The binder covers a surface of the PduH protein from Mycobacteriaceae that is made mostly of loops, where nonpolar side chains lie among charged ones. It is an 87-residue minibinder that faces this surface mainly with its strands.

The target sequence: MSRDKGPTRPVIVVASVAAGPIEDAVLAGIEEEGVPFVVDRDVDRAEGADAAALARVAALRSPLGVGVGIDAAQGICVQPEKVADPMADLMSPPGAGAETARVLGHDAARICVGLPLKGAGRRGT

The starting binder: GRYKAEEDGIRVEMFLDVDNGEVYVLQTVSNKDTGEVFGQLVVAKSPKEAIKLLKENLKYVEDYDEKVVKAYKRLNKRAIKAILAAQ

Predicted starting complex, target first:
């Protein structure tokens, strides 16, 4: 089976099935941390691949060892390559919104550079 | 190794790996009642460096709600114990 080689430059790989506001928010979060990324739309994967499955493949292709998956239902998963199973607080279910998506983009980048994660953020007063 | 626990609306997760002295620790603590999530990644070339960073990272959690702070301190002690045991 032919296996497409991942990028050679140090980027986060974002495996995203479709452009849209959730993808835009994730990318904005990564960009705001100053970490380069590429969007992978070429998803020759099993039918109904969820965000975790997409993120896992993206992580294996990422020279920075971080993948992000955004599935057809707009669920999000941030996956460091070294972590075998997804962590619940690095995932977002469908419908969580653009603010959560942006925070997860920040967290993907922060994993690359070793900064504290933002998560859902502190509760503001 | 992987650690997960959930009690009283607080979720903790940790992934810890020690390989040839290199340490990778990813931790998250969330409070489902407040929506707060705290997370930290430590990547270090030695157990000593990893433990130093884990202790220094306590300052980043101090503004979170009391349950998150308490849970993170416990999770950090678990991480330090596991790192020391892997030597």

All structures and binding outcomes here come from computational prediction, not measurement. Each variant is made from the baseline, the best design so far, and compared with it. Mutations are always in the binder, and every residue cited from position 80 upward is the target's.

Binder Leu26 rests against target Pro80 and Met87, while Ser30, also in strand 3, hydrogen-bonds to Asp89. Would Leu26Tyr with Ser30Trp be expected to raise or lower binding? Lower it greatly, most likely. The binder can no longer be placed reliably on the target. Either ring may be too bulky, and the serine hydroxyl is gone.

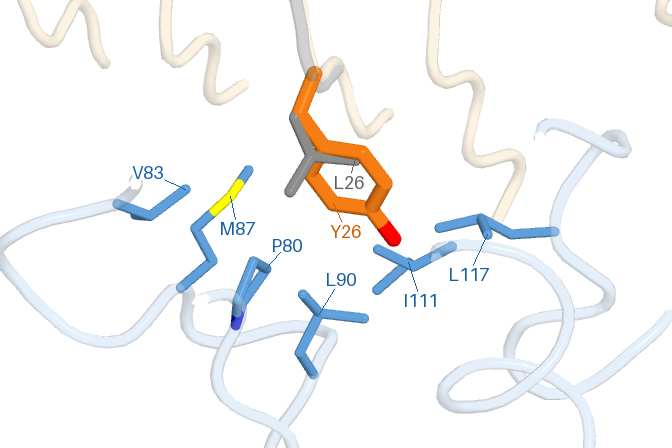
Leu26Tyr is laid onto the earlier pose near Pro80 and Met87, with the old side chain gray, the new one orange and target residues blue. These views use one predicted model apiece and draw its polar contacts as dashes; a bond that most other predictions lack is treated as absent in the text.

Thr28, in strand 3, touches target Met87 and Asp89. Is Thr28Met expected to increase affinity? Yes, a large increase is expected, and this becomes the baseline. Methionine contacts Asp89, Leu90 and Leu117, and binder Lys32 gains a backbone hydrogen bond with Gly124. The long, flexible side chain probably fills nonpolar space that threonine cannot reach.

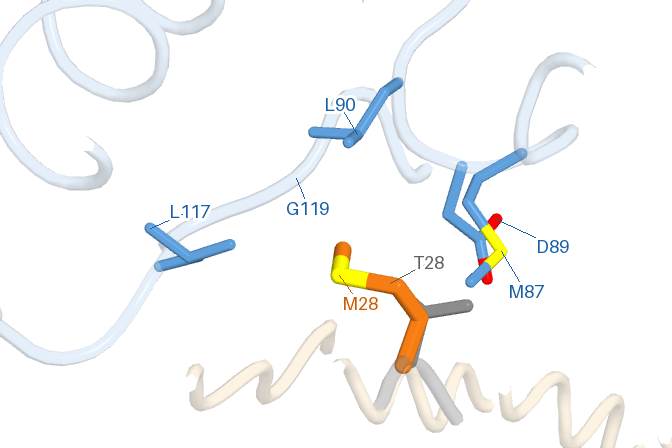
Thr28Met is shown with target Met87, Asp89, Leu90 and Leu117.

Val37, in strand 4, lies against target Asp89, Lys118, Gly119 and Gly121. If you tried Val37Ile, what outcome would you anticipate? A steep decline in predicted binding. Isoleucine trades Lys118 and Gly121 for Ala120, and the Lys32 hydrogen bond disappears. One extra carbon may be enough to displace this closely fitted target loop.

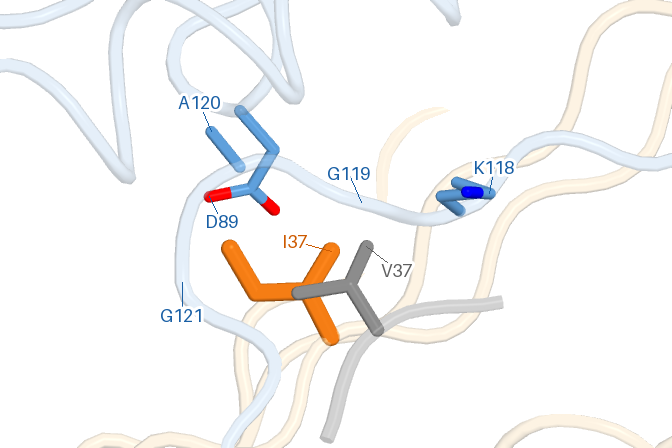
Val37Ile is shown with target Asp89 and Lys118 through Gly121.

Phe15, in strand 2, contacts target Lys82 and Val83. Would the Phe15Ile variant bind more weakly than the baseline, or more strongly? More weakly, the prediction says. Isoleucine touches Val83 and Met87 but not Lys82, and binder Glu13 loses its contacts with Ala88 and Asp89, while Phe38 gains Pro116. These mixed changes offer no clear explanation.

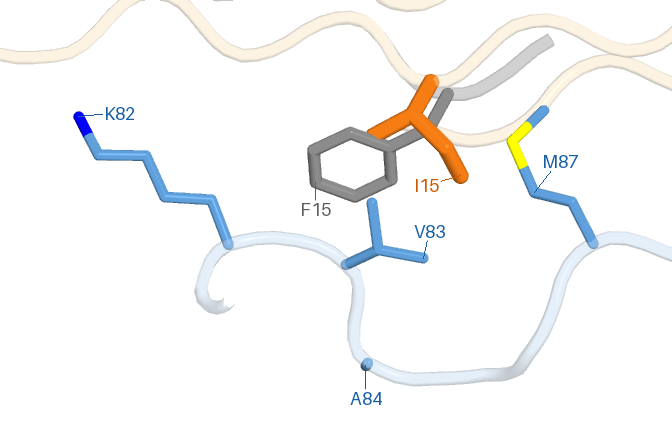
Phe15Ile appears beside target Lys82, Val83 and Met87.

Gln40, in strand 4, only grazes target Gly114, Pro116 and Leu117. Does Gln40Met bring about stronger binding? Yes, stronger binding is predicted, and the mutation joins the baseline. Methionine settles against Leu115 and Pro116, a nonpolar patch that probably suits it better than it suits a polar amide.

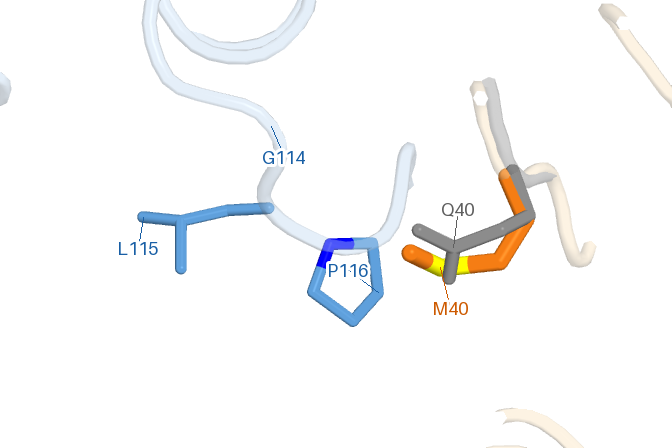
Gln40Met appears beside target Gly114, Leu115 and Pro116.

In this baseline, Val37 touches target Asp89, Lys118 and Gly119. Would Val37Leu be expected to raise or lower binding? Lower it sharply, most likely. Leucine keeps Asp89 and Gly119 but, like isoleucine, loses Lys118. Two differently branched replacements now suggest that this site has little room for anything larger than valine.

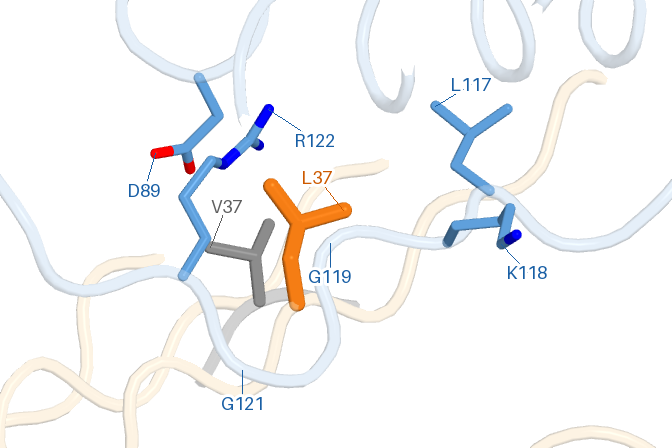
Val37Leu is drawn with target Asp89, Lys118 and Gly119.

Val29, in strand 3, brushes target Asp89, and Gly39, in strand 4, shares a backbone hydrogen bond with Leu117. Is Val29Arg with Gly39Leu expected to increase affinity? No, a large decrease is expected, and no dependable bound arrangement emerges. Leucine may obstruct the close approach of the two backbones, though the arginine could also be responsible.

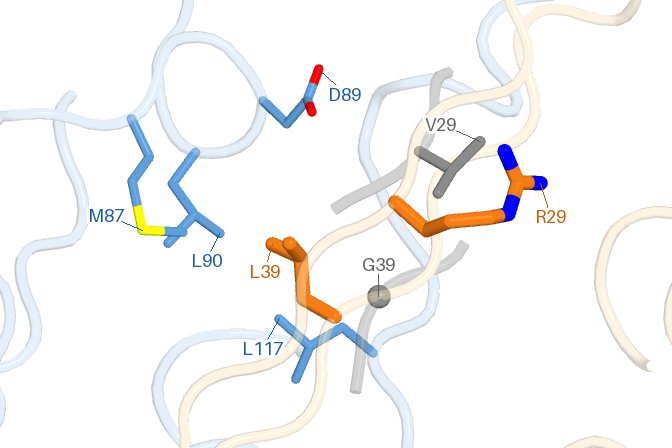
Gly39Leu and Val29Arg are drawn with target Met87, Asp89, Leu90 and Leu117.

If you tried Gly39Lys alone, at that same backbone link to target Leu117, what would you anticipate? A severe decline in modelled binding. The link survives, and lysine forms a salt bridge with Asp89, but it also sits near the positive Arg122. The binder shifts, losing the hydrogen bonds from Arg2 and the salt bridge from Arg11 to Asp89, while gaining contacts with Lys82. Making room for a large side chain here seems to cost more than the new contacts repay.

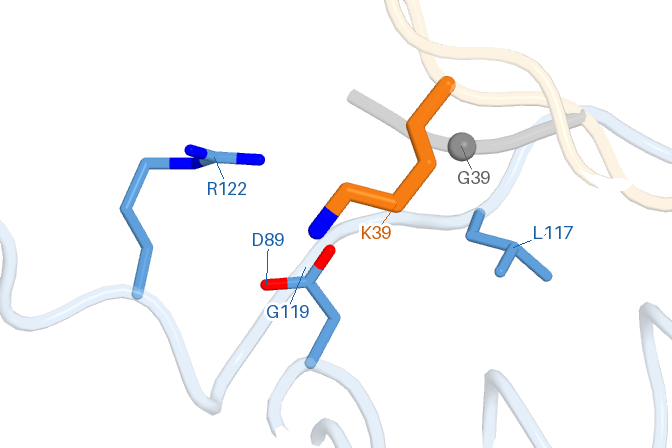
Gly39Lys is shown among target Asp89, Leu117, Gly119 and Arg122.

Met28 contacts target Met87, Asp89, Leu90 and Leu117, while Met40 covers Leu115 and Pro116. Would a variant with Met28Leu and Met40Ile bind more weakly or more strongly? Much more weakly, by prediction. Leu28 misses Leu117, Ile40 misses Leu115, and Val37 loses Lys118. Both replacements are nonpolar but shorter than methionine, which suggests that reach matters, although their effects cannot be separated.

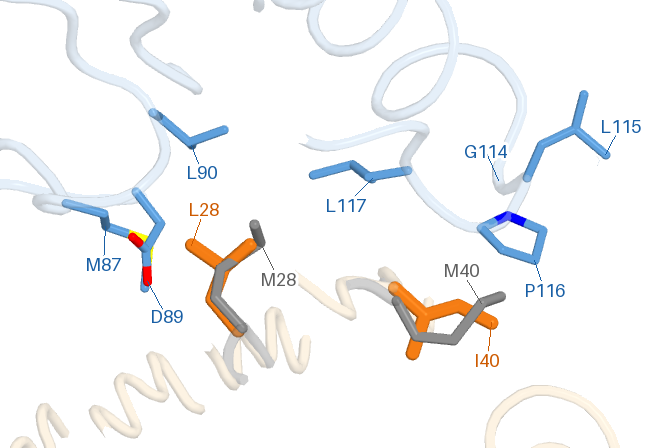
Met28Leu and Met40Ile are shown with target Leu90, Leu115, Pro116 and Leu117.

Arg2, in strand 1, lies against target Asp85 and hydrogen-bonds to the backbone of Asp85 and Pro86. Thr34, in a loop, skims Arg123. Does Arg2Pro with Thr34Arg bring about stronger binding? No, computed binding weakens greatly. Pro2 hardly reaches Asp85, and Arg34 finds no lasting partner. Proline's inability to donate hydrogen bonds is a plausible cause, but adding positive charge near Arg123 may also hurt.

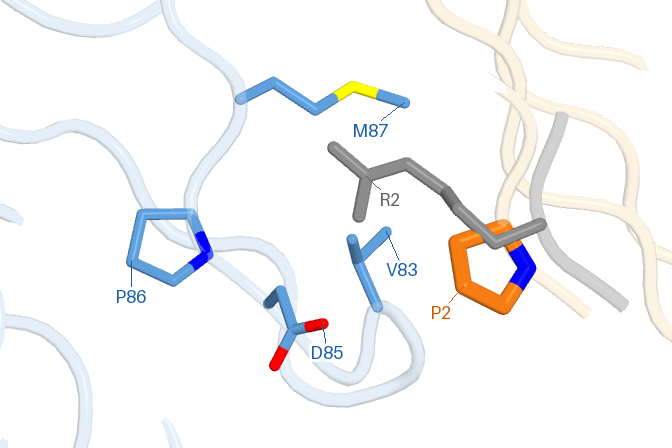
Arg2Pro appears beside target Asp85, Pro86 and Met87.

Asp17, in strand 2, forms a salt bridge with target Lys82, while Gly35, in strand 4, lightly touches Gly121, Arg122 and Arg123. Would Asp17Pro with Gly35Glu be expected to raise or lower binding? Lower it a great deal, most likely. Pro17 makes no stable contact and Glu35 merely grazes Arg123. A new salt bridge from Arg2 to Asp85 apparently does not compensate, and proline may also distort the strand.

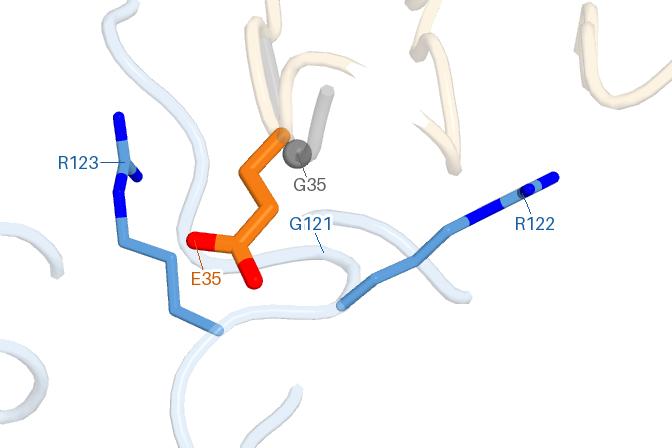
Gly35Glu appears beside target Gly121, Arg122 and Arg123.

Phe15 still rests on target Lys82 and Val83, and Leu41, in strand 4, meets Ile111. Is Phe15Asp with Leu41Val expected to increase affinity? Yes, an increase is expected, and both mutations enter the baseline. Asp15 keeps Val83 and Val41 keeps Ile111, while binder Arg2, Tyr24 and Leu26 gain contacts with Met87, Val83 and Pro80, respectively. Smaller side chains may let these neighbors settle closer, but neither mutation can take the credit alone. The contacts lost with Phe15Ile are lost here too, so those losses alone do not decide the outcome.

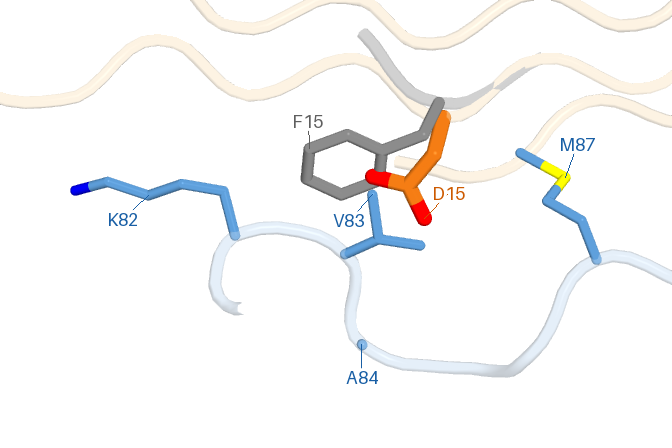
Phe15Asp is drawn with target Lys82, Val83, Ala84 and Met87.

Met28 continues to touch target Met87, Asp89, Leu90 and Leu117, and Gly35 just brushes Gly121 through Arg123. If you tried Met28Ile with Gly35Tyr, what would you anticipate? A large decline in predicted affinity. Tyrosine leans on Arg122 and Arg123, but Ile28 falls short of Leu117, Leu26 loses Pro80, and Val37 loses Asp89. As with leucine, a shorter residue at position 28 is a likely contributor, though again it is not the only change.

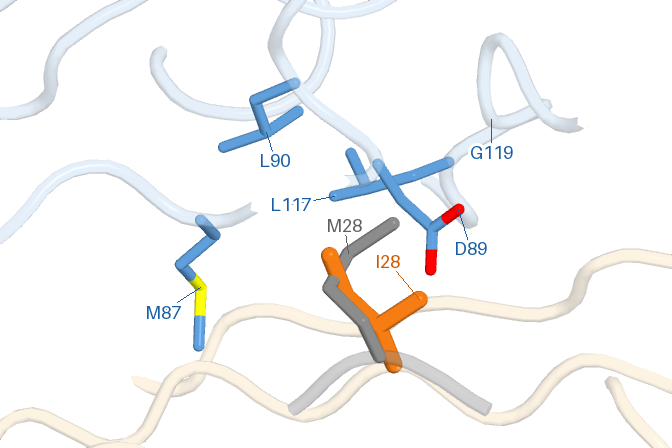
Met28Ile is drawn with target Met87, Asp89, Leu90 and Leu117.

Met40 lies on target Leu115 and Pro116, and Val41 on Ile111. Would a variant with Met40Lys and Val41Phe bind more weakly or more strongly? Probably neither, as predicted binding is roughly equal, so the baseline stays. Lysine keeps both contacts and hydrogen-bonds to the Gly114 backbone. Phenylalanine touches Pro80 and Ile111, while Tyr24 loses Val83. Lysine's long hydrocarbon stem may stand in for methionine.

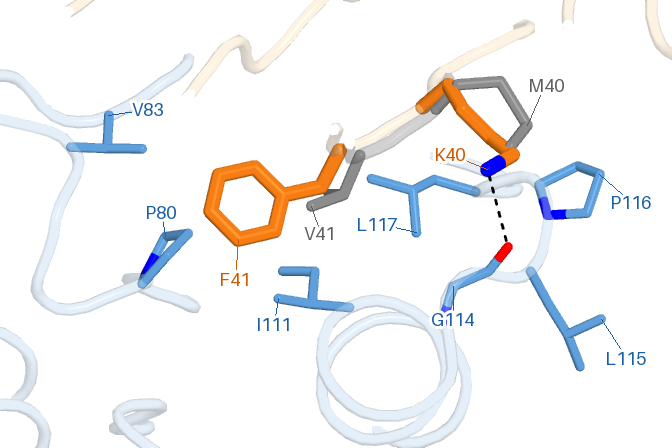
Met40Lys and Val41Phe are shown with target Pro80, Ile111, Gly114, Leu115 and Pro116.

Val61, in the binder's first helix, has no consistent contact with the target. Does Val61Met bring about stronger binding? No, modelled binding about matches the baseline, which is retained. Methionine finds no partner either, presumably because this position lies outside the interface.

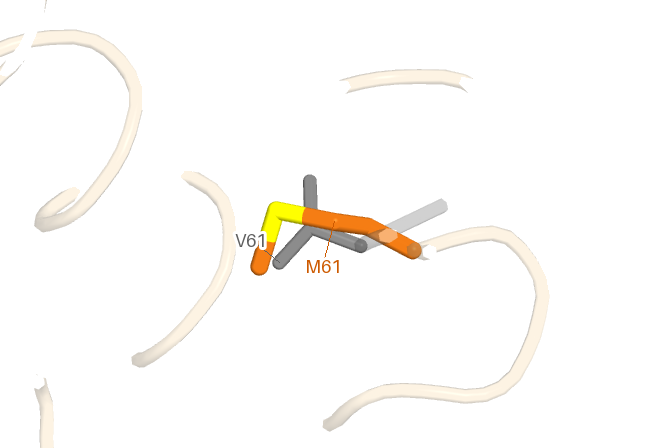
Val61Met is shown with no target residue near enough to draw.

Arg2 holds the backbone of target Asp85 and Pro86 and touches Met87, while Met40 covers Leu115 and Pro116. Would Arg2Asn with Met40Leu be expected to raise or lower binding? Lower it, most likely. Asparagine hydrogen-bonds to Asp85 but gives up the backbone bonds, and leucine keeps only Pro116. Shorter reach at either site could explain the decline, perhaps softened by a new hydrogen bond from binder Lys4 to the Pro86 backbone.

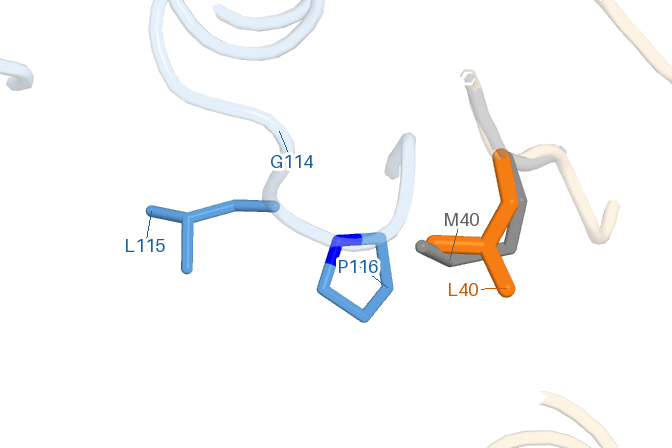
Met40Leu appears with target Gly114, Leu115 and Pro116.

Arg2 has those same baseline contacts, and Phe38, in strand 4, rests on target Pro116. Is Arg2His with Phe38Trp expected to increase affinity? No, a large decrease is expected. Histidine touches Asp85 without the backbone hydrogen bonds, tryptophan makes no lasting contact, and Tyr24 loses Val83. Histidine may be too short, tryptophan too bulky, or both.

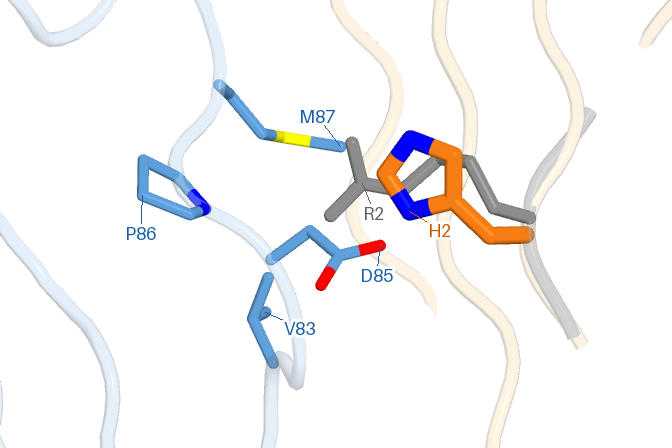
Arg2His appears with target Val83, Asp85, Pro86 and Met87.

The best design overall carries Phe15Asp, Thr28Met, Gln40Met and Leu41Val. It is predicted to bind far better than the starting binder, with a confidently modelled interface.

Its sequence: GRYKAEEDGIRVEMDLDVDNGEVYVLQMVSNKDTGEVFGMVVVAKSPKEAIKLLKENLKYVEDYDEKVVKAYKRLNKRAIKAILAAQ

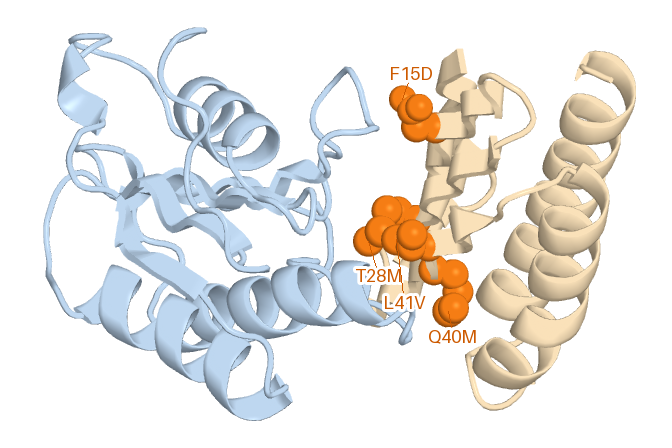
The final complex shows the target in pale blue and the binder in pale orange, with side chains that differ from the start as orange spheres.

Against this target, the predictions favor long, flexible side chains that reach its nonpolar loop residues. The clearest cases are methionine at binder position 28, reaching Leu90 and Leu117, and at position 40, covering Leu115 and Pro116. Nearby, they favor small residues: valine at 37, and glycine at 39, where the backbone pairs with Leu117.

They also favor keeping Arg2 against the backbone of Asp85 and Pro86, Leu26 against Pro80 and Met87, Ser30 bonded to Asp89, and Phe38 on Pro116, although each is changed only alongside another mutation. Binder Arg11, Tyr24 and Tyr60 add contacts with Asp89, Lys82 and Pro116, respectively. Asp15 and Val41 are favored as a pair. The changes to avoid are added bulk at 37 or 39, shorter side chains at 2, 28 or 40, and probably proline in the contacting strands.